A phenylalanine near the end of a helix is the landmark of this site on a DNA-binding protein from Bacillota. The surrounding surface is largely helical and hydrophobic, edged with a few charged residues. The binder is a nanobody, numbered sequentially along its chain and not by an antibody scheme. All structures and binding outcomes here are computed predictions, with no measurements behind them.

Target sequence: MGITAITKETRRMSYDEVLESCGMMQLKCLAALVFVGLPLTANELAKKMANSGAIPYFDRNFVHPRLNELVEKGLVEVKGKRKCTVTGKTCAEYYLSDEGMKVILQLL

Starting nanobody: QVQLQESGGGLVQAGGSLRLSCTVSGRTFDTIANGWFRQAAGKGREFVAAMPARGGRTYHTDSVKGRFTISKDSAKNTMYLQMNSLKPEDTAVYYCAHVELLNLRTDNLLRINWGQGTQVTVSS

Co-folded model of the target and the binder:
């Protein structure tokens, strides 16, 4: 009964399941975090993604809600706060969790 | 274009250590990460460890944290997995992985290249 384990016990997210649970912009944020390899503020990530064409122009609003969603999913963590290189203001910095790295690599 | 050559697998007693190597050849300038996966008999391939190509923190699945360390020697284009305190549950074919960024502007984001695998068997 409770272990109709199919639902839960060792569920590795398949490619299709990740696509259903994560939007494409969330996946782009994860890929960009892997590419940079360092914790980033939302504005720093947005600037990287604008420069690469992943978002149409620099605006942290393309990115910051996605980072919040990814933190809720346990795929991204807040490392702490530091001075943002884009704004000069103290902001949270985000990086991949171990689960986040696992998820983005298992899509492949 | 990219080829991966794993080595270092074998038979080892529980509690022992083993170091896997993966040499990458071919085109590598779009690399964003390298990693190790494993597949035990009758199971799917599972993530073991990874590191971003530019360095920074490394990432490990929970069951190997504190025991396995991923590293690289960029001069040799070689990635390593140091496996300490091995357990029979670590028995699997280990695959190295090379991850390329294709295009963030489209839905075709990443490509992963796999090695052929190397067997690790941990006897009790």
């Amino acid at each position: 009964m409770g272990i109709t384990a199919i639902t839960k016990e060792t569920r590795r997210m398949s490619y299709d399941e990740v696509l259903e649970s994560c939007g494409m912009m969330q996946l782009k944020c994860l890929a960009a975090l892997v590419f940079v390899g360092l914790p980033l503020t939302a504005n720093e990530l947005a600037k990287k993604m604008a420069n690469s064409g992943a978002i149409p122009y620099f605006d942290r609003n393309f990115v910051h809600p996605r980072l919040n969603e990814l933190v809720e999913k346990g795929l991204v963590e807040v490392k702490g706060k530091r001075k943002c290189t884009v704004t000069g203001k103290t902001c949270a910095e985000y990086y991949l969790s171990d689960e986040g790295m696992k998820v983005i690599l298992q899509l492949l | 274009q990219v080829q991966l050559q794993e080595s270092g697998g074998g038979l080892v007693q529980a509690g022992g250590s083993l170091r896997l190597s993966c040499t990458v050849s071919g085109r590598t300038f779009d690399t964003i990460a390298n990693g190790w996966f494993r597949q035990a008999a009758g199971k799917g391939r599972e993530f073991v460890a990874a590191m971003p190509a530019r360095g920074g923190r490394t990432y490990h699945t929970d069951s190997v944290k504190g025991r396995f360390t991923i590293s690289k020697d960029s001069a040799k284009n070689t990635m390593y997995l140091q496996m300490n305190s091995l357990k029979p549950e670590d028995t699997a074919v280990y695959y190295c992985a090379h991850v390329e960024l294709l295009n963030l502007r489209t839905d075709n984001l990443l490509r992963i290249n796999w090695g052929q695998g190397t067997q690790v068997t941990v006897s009790s």

Mutations are always in the nanobody. Each candidate is built from and compared with the reference, the best design so far.

## Candidate 1: positions 59 and 109

Y59G/L109R changes two well-connected residues. Tyr59 in CDR2 lies against target Leu96, Ser97, Asp98 and Met101, and Leu109 in CDR3 against target Met24, Leu27 and Lys28. The candidate comes out far behind in the prediction, with no reliable binding pose. Deleting an aromatic ring and putting a charge into a greasy patch could each be responsible.

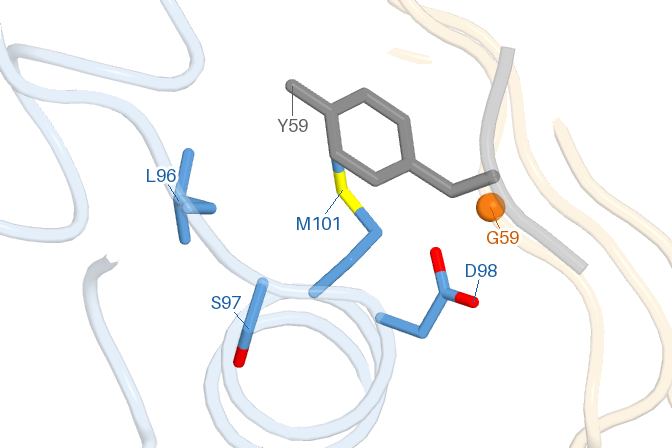
Y59G beside target Leu96, Ser97, Asp98 and Met101, with the old side chain in gray, the new in orange and target residues in blue. Each close-up shows one of several predicted models, with close polar atoms joined by dashes; the description keeps to bonds found in a majority of the models.

## Candidate 2: positions 103 and 112

N103S/I112Y alters CDR3, where Asn103 has no steady contact and Ile112 touches target Leu108. The pair outperforms the start in silico and becomes the reference. Ser103 stays clear of the target, while Tyr112 keeps the Leu108 contact. The pose shifts: framework Phe37 and Phe47 lose contacts, nanobody Arg54 reaches target Phe35 and Gly37, and nanobody Leu104 meets target Ser52. The new seating may explain the gain, though neither mutation is tested alone.

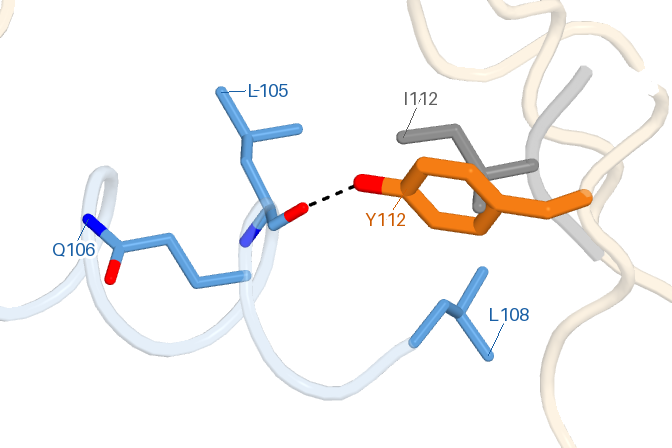
I112Y near target Leu105, Gln106 and Leu108.

## Candidate 3: position 32

I32R replaces a CDR1 isoleucine that rests on target Val34 and Phe35. The result is expected to be a much weaker binder, and the model cannot place it with confidence. A long, charged side chain probably suits this nonpolar spot poorly.

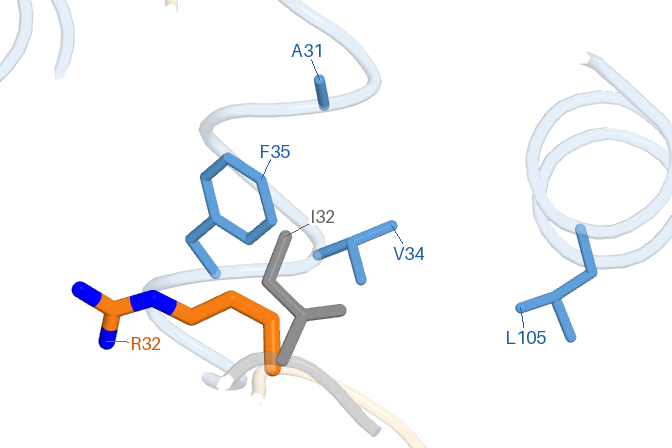
I32R with target Ala31, Val34, Phe35 and Leu105.

## Candidate 4: position 54

R54K swaps one positive residue for another in CDR2, where Arg54 hydrogen-bonds to the backbone of target Phe35 and touches Gly37. It comes out ahead in the prediction and is carried forward. Lys54 keeps the Gly37 contact but drops the hydrogen bond, and nanobody Arg57 settles against target Asp98. The slimmer side chain may let the loop sit better, but the contacts offer no clear explanation.

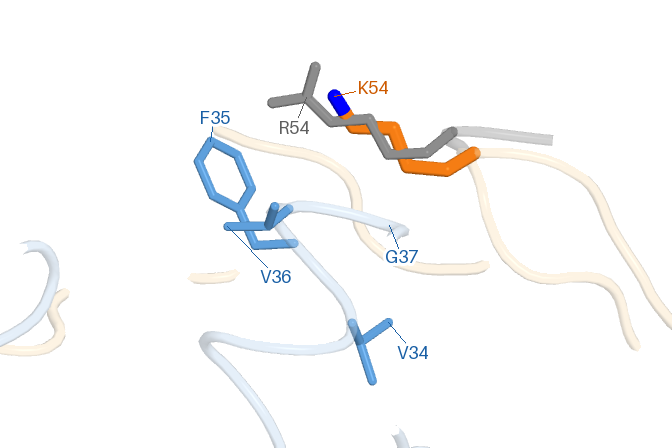
R54K beside target Val34, Phe35, Val36 and Gly37.

## Candidate 5: positions 59, 104, 110 and 112

Y59R/L104Q/L110F/Y112F spans CDR2 and CDR3. Tyr59 now covers target Asp98, Met101 and Lys102, while Leu104 touches target Lys28, Ala32 and Ser52. Leu110 meets target Ile104, and Tyr112 target Gln106. The candidate underperforms badly in silico and has no dependable pose. Making two packing residues polar is a plausible cause, but the effects cannot be separated.

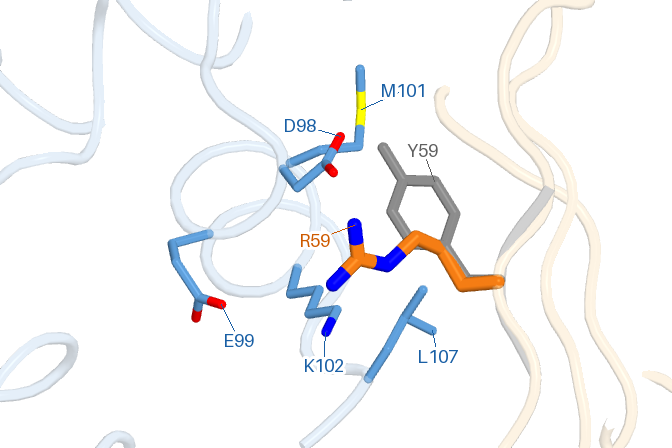
Y59R, laid onto the reference pose, near target Asp98, Met101 and Lys102.

## Candidate 6: position 32

I32V removes one methyl group from the side chain touching target Val34 and Phe35. This is expected to be a weaker binder. Val32 reaches only Val34, and nanobody Arg57 and Thr106 lose contacts with target Asp98 and Lys28, although framework Phe47 gains target Gln106. In this setting, valine seems too short to reach the phenylalanine.

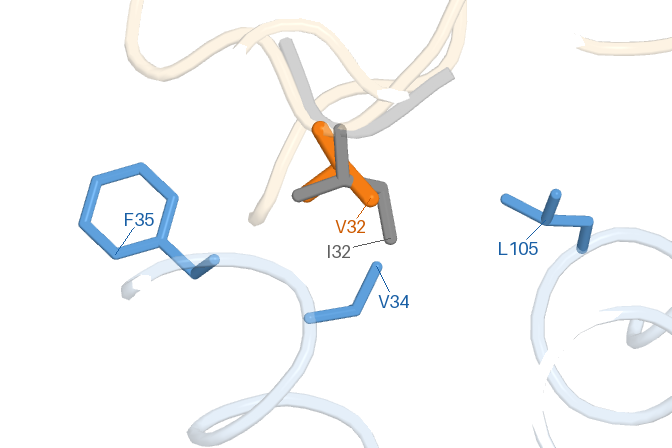
I32V with target Val34, Phe35 and Leu105.

## Candidate 7: position 32

I32Y puts an aromatic ring where isoleucine meets target Val34 and Phe35. The prediction leaves it far behind, without a trustworthy pose. Taken with the arginine result, this suggests there is little room here for a large side chain.

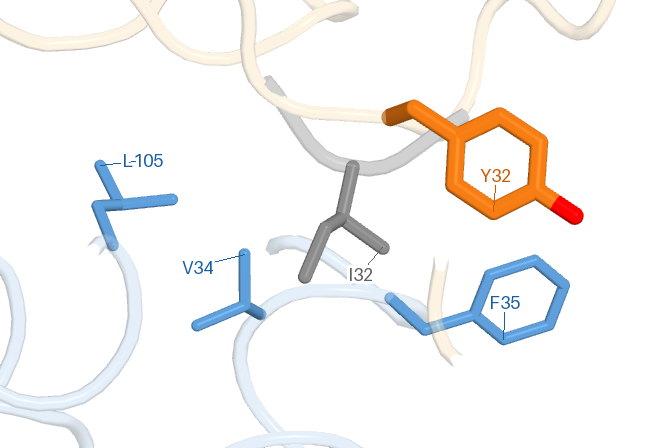
I32Y, laid onto the reference pose, beside target Val34, Phe35 and Leu105.

## Candidate 8: positions 32, 52, 59 and 104

I32S/P52G/Y59L/L104I touches all three CDRs. Ile32 contacts target Val34 and Phe35, and Pro52 target Met101. Tyr59 spans target Asp98, Met101 and Lys102, and Leu104 target Lys28, Ala32 and Ser52. A far weaker binder is expected, and no convincing pose emerges. Three side chains shrink and another changes its branching, which probably disturbs too much packing at once.

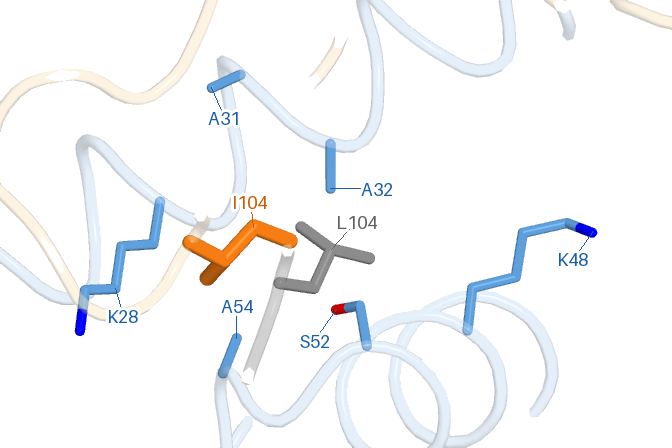
L104I among target Lys28, Ala31, Ala32 and Ser52.

## Candidate 9: positions 55, 99 and 105

G55N/V99I/R105A changes two residues with no steady contact, Gly55 in CDR2 and Val99 in CDR3. The third, Arg105, touches target Gly53 and hydrogen-bonds through its backbone to target Lys28. The candidate outperforms the reference in silico and replaces it.

Asn55 grazes target Gly37, Tyr95 and Met101, Ile99 brushes target Leu105, and Ala105 keeps only Gly53. Framework Asp62 gains a salt bridge to target Lys102 and nanobody Leu109 reaches target Leu107, while Lys54 and Arg57 of the nanobody each lose some packing. Removing a positive charge near target Lys28 may help, as may the added bulk at 55 and 99.

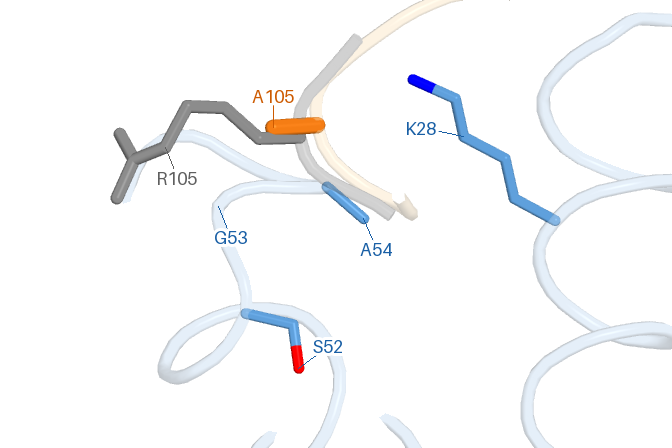
R105A near target Lys28, Ser52, Gly53 and Ala54.

## Candidate 10: positions 105 and 112

A105R/Y112F restores arginine beside target Gly53 and removes the hydroxyl of Tyr112. That tyrosine now hydrogen-bonds to the backbone of target Leu105 and Leu107 and leans on Leu107 and Leu108. The candidate falls far behind in the prediction. Arg105 still touches Gly53, but Phe112 makes only glancing contacts, and framework Trp114 loses target Leu108. The hydroxyl probably anchors the ring at the target's C-terminus, though the arginine may share the blame.

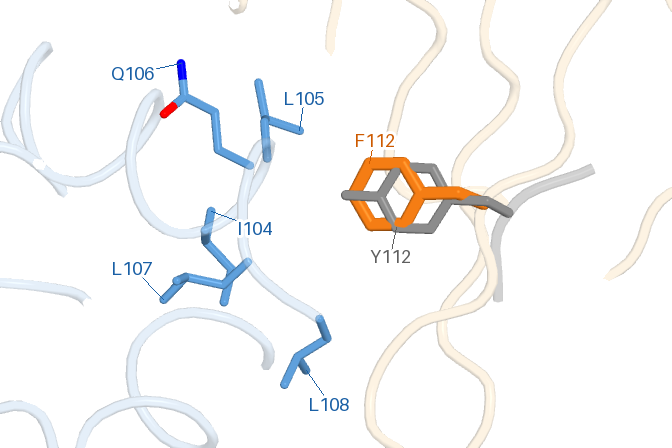
Y112F beside target Leu105, Gln106, Leu107 and Leu108.

## Candidate 11: positions 30, 32, 34 and 55

D30N/I32V/N34D/N55L mostly concerns CDR1. Asp30 touches target Phe35, Ile32 touches target Val34 and Phe35, and Asn34 has no steady partner. In CDR2, Asn55 skims target Gly37, Tyr95 and Met101. The combination is expected to be a stronger binder and becomes the reference.

Asn30 and Val32 preserve their predecessors' contacts, Asp34 makes none, and Leu55 rests on target Tyr95. Nanobody Leu104 and Leu109 both gain target Ala31, and framework Lys65 is no longer close to the like-charged target Lys102. Better nonpolar packing is a likely reason, though no single mutation can be credited. Valine reaches Phe35 here, unlike in candidate 6, so its fit appears to depend on its surroundings.

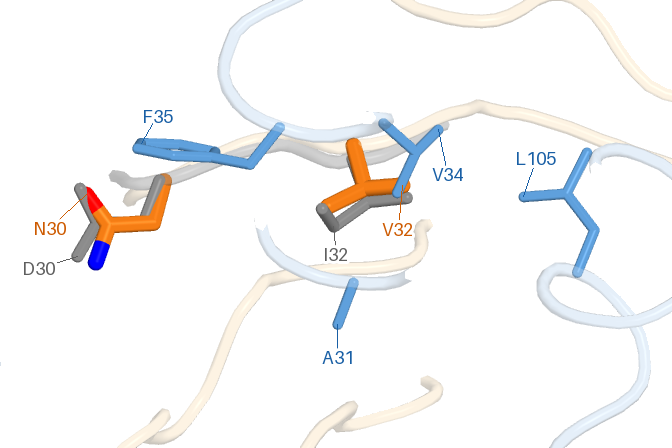
I32V and D30N with target Ala31, Val34 and Phe35.

## Candidate 12: positions 32, 54 and 105

V32I/K54G/A105R changes Val32, on target Val34 and Phe35; Lys54, now hydrogen-bonded to the target Phe35 backbone; and Ala105, beside target Gly53. It underperforms by a wide margin in silico. Ile32 and Arg105 keep the same partners, but Gly54 loses the hydrogen bond and only grazes target Gly37. Nanobody Leu55 gains Gly37, while Leu109 loses target Ala31 and Leu107. A looser CDR2 or the returning arginine could account for the drop.

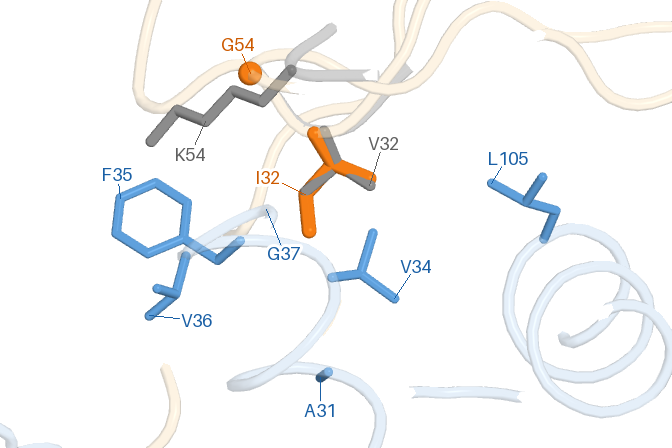
V32I and K54G near target Val34, Phe35, Val36 and Gly37.

## Candidate 13: positions 50, 59, 109 and 112

A50R/Y59Q/L109N/Y112N alters Ala50 in CDR2, which lightly touches target Leu105, and three well-connected residues. Tyr59 covers target Asp98, Met101 and Lys102, Leu109 spans target Met24, Leu27, Lys28, Ala31 and Leu107, and Tyr112 holds the target's C-terminus. The prediction puts the candidate far behind, with its placement uncertain. Polar side chains probably cannot replace so much nonpolar and aromatic surface.

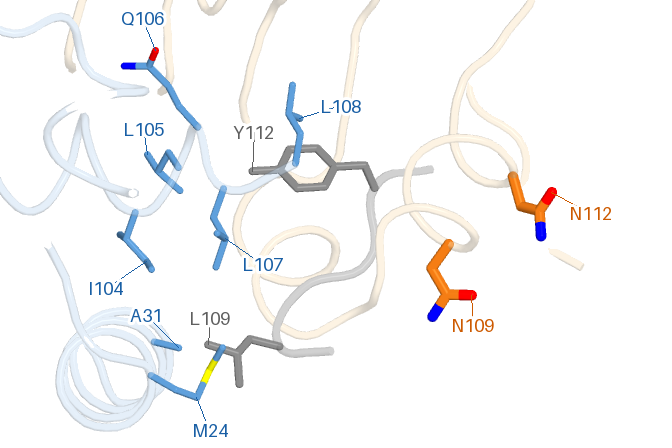
L109N and Y112N, laid onto the reference pose, near target Met24, Ala31, Leu105, Leu107 and Leu108.

## Candidate 14: positions 106 and 107

T106D/D107L moves a negative charge one step along CDR3, where Thr106 brushes target Lys28 and Asp107 contacts target Met24. This is expected to be a much weaker binder, and it yields no reliable pose. Aspartate near lysine and leucine near methionine both sound favorable, so the contacts do not explain the result. The original pair may support the loop's shape.

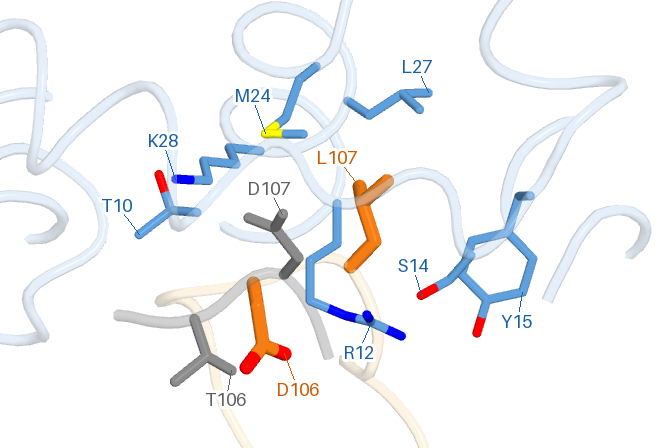
D107L and T106D near target Met24, Leu27 and Lys28.

## Candidate 15: position 99

I99V shortens the CDR3 residue that just reaches target Leu105. It underperforms the reference in silico. Val99 has no steady contact, and nanobody Leu109 loses target Ala31. The extra methyl group of isoleucine thus seems useful, perhaps by bracing the loop.

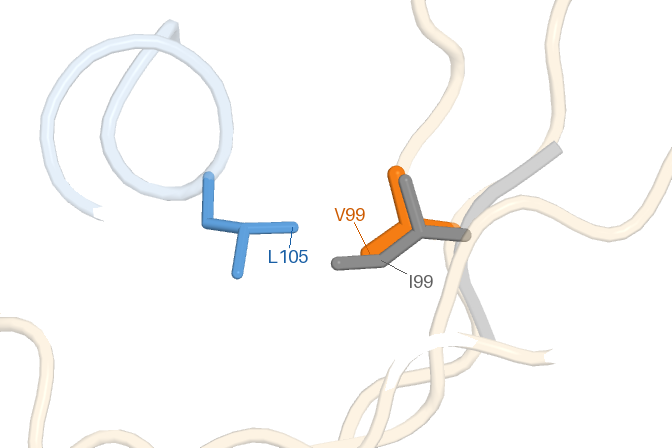
I99V beside target Leu105.

## Candidate 16: positions 31, 59 and 104

T31K/Y59F/L104W changes Thr31 in CDR1, which grazes target Phe35, and Tyr59, on target Asp98, Met101 and Lys102. It also enlarges Leu104, nestled among target Lys28, Ala31, Ala32 and Ser52. The candidate comes out far behind in the prediction.

Lys31 still only grazes Phe35, and Phe59 retains just Met101. Trp104 adds target Gly53, Ala54 and a hydrogen bond to Ser52, but nanobody Ala105 loses Gly53 and Leu109 loses target Ala31 and Leu107. The large ring may gain contacts at its neighbors' expense, and the missing hydroxyl at 59 may also matter.

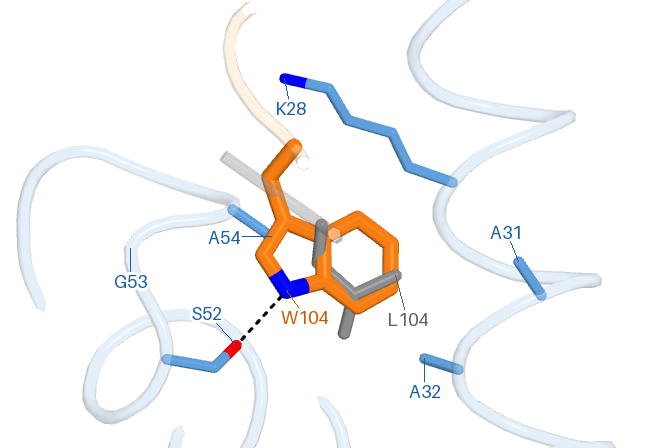
L104W among target Lys28, Ala31, Ala32, Ser52, Gly53 and Ala54.

## Candidate 17: positions 57, 59 and 112

R57S/Y59R/Y112K replaces Arg57, salt-bridged to target Asp98, along with Tyr59 on the same target helix and Tyr112 at the target's C-terminus. A far weaker binder is expected. Ser57 cannot form the salt bridge, and Arg59 moves to target Lys102 and Gln106, close to the like-charged Arg12. Lys112 touches and hydrogen-bonds to target Leu108 but gives up Leu105 and Leu107. Framework Asp62 also loses its salt bridge, so poorer charge pairing and lost ring packing probably both contribute.

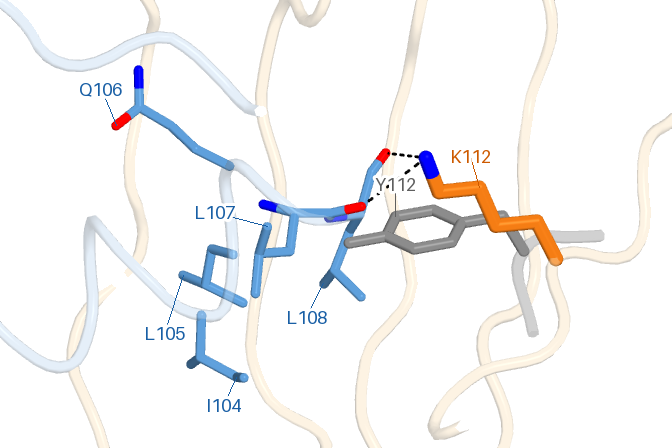
Y112K beside target Leu105, Leu107 and Leu108.

## Candidate 18: positions 99, 106 and 112

I99F/T106E/Y112R changes Ile99 and Thr106, which lightly touch target Leu105 and Lys28 respectively, and Tyr112, which leans on target Leu107 and Leu108. It underperforms heavily in silico. Phe99 meets Leu105 more fully, Glu106 forms no salt bridge, and Arg112 hydrogen-bonds to the backbone of target Gln106 and Leu108. Despite a few gains elsewhere, nanobody Leu109 loses target Ala31 and Leu107, and Trp114 loses target Leu108. The new contacts apparently do not compensate for the disturbed hydrophobic cluster.

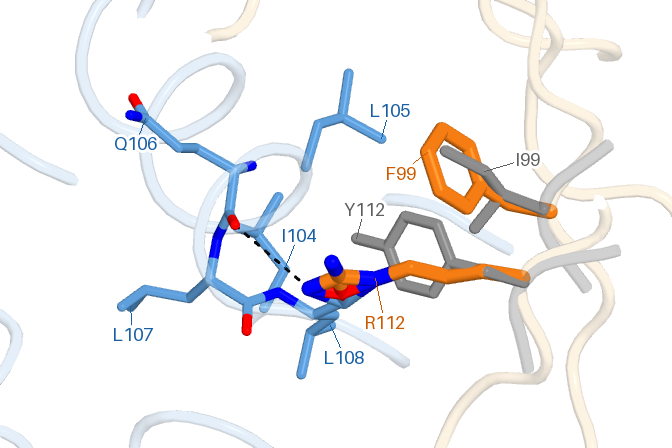
Y112R and I99F near target Leu105, Gln106, Leu107 and Leu108.

## Candidate 19: positions 52, 54 and 55

P52H/K54R/L55N reworks CDR2, where Pro52 touches target Met101, Lys54 hydrogen-bonds to the target Phe35 backbone, and Leu55 rests on target Tyr95. It comes out about level in the prediction, and the reference stays. His52, Arg54 and Asn55 hydrogen-bond to the backbone of target Val34, Phe35 and Gly37 respectively. The added bonds may roughly offset the lost packing and the approach of framework Asp62 to the like-charged target Glu99.

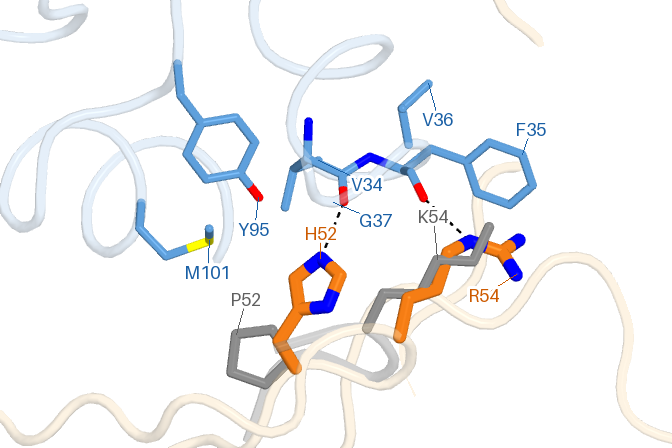
K54R and P52H near target Val34, Phe35, Gly37 and Met101.

## The resulting design

The best design is candidate 11, which carries D30N/I32V/N34D/R54K/G55L/V99I/N103S/R105A/I112Y relative to the start. It comes out far ahead of the starting nanobody in the prediction, with a confidently modelled interface.

Final nanobody: QVQLQESGGGLVQAGGSLRLSCTVSGRTFNTVADGWFRQAAGKGREFVAAMPAKLGRTYHTDSVKGRFTISKDSAKNTMYLQMNSLKPEDTAVYYCAHIELLSLATDNLLRYNWGQGTQVTVSS

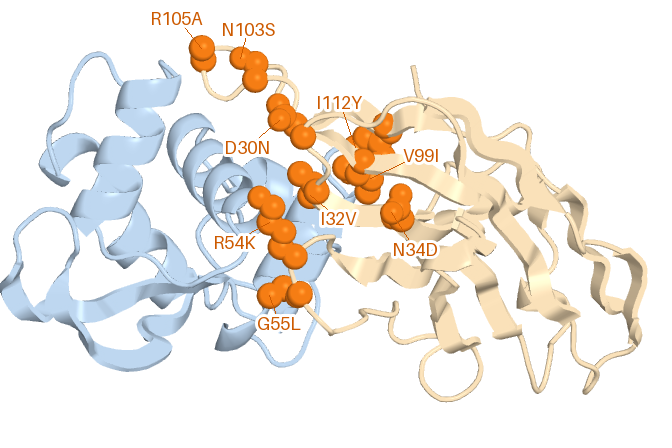
The whole final complex, with the target in pale blue, the nanobody in pale orange and side chains that differ from the start as orange spheres.

## What this target wants

The predictions favor a hydrophobic CDR3 with a polar anchor. Nanobody Leu104 and Leu109 cover the target helix from Met24 to Ala32, and Leu110 meets target Ile104 and Leu107. Tyr112 supplies both a ring and backbone hydrogen bonds at the target's C-terminus, with Trp114 alongside. Isoleucine is favored over valine at 99, and alanine may suit 105 better than arginine.

Against target Val34 and Phe35, they favor a compact, branched nonpolar residue at nanobody position 32, with the choice of valine or isoleucine depending on context. CDR2 positions 52, 54 and 55 tolerate either a mix of packing and hydrogen bonding or a more polar set bonded to the target backbone. Nearby, the favored arrangement keeps Tyr59 across target Asp98, Met101 and Lys102, with salt bridges from Arg57 to target Asp98 and from Asp62 to target Lys102.

The clearest things to avoid are arginine and tyrosine at position 32. The predictions also disfavor replacing Tyr59, Leu104, Leu109, Tyr112 or the Thr106 and Asp107 pair, although that evidence comes only from combined mutations.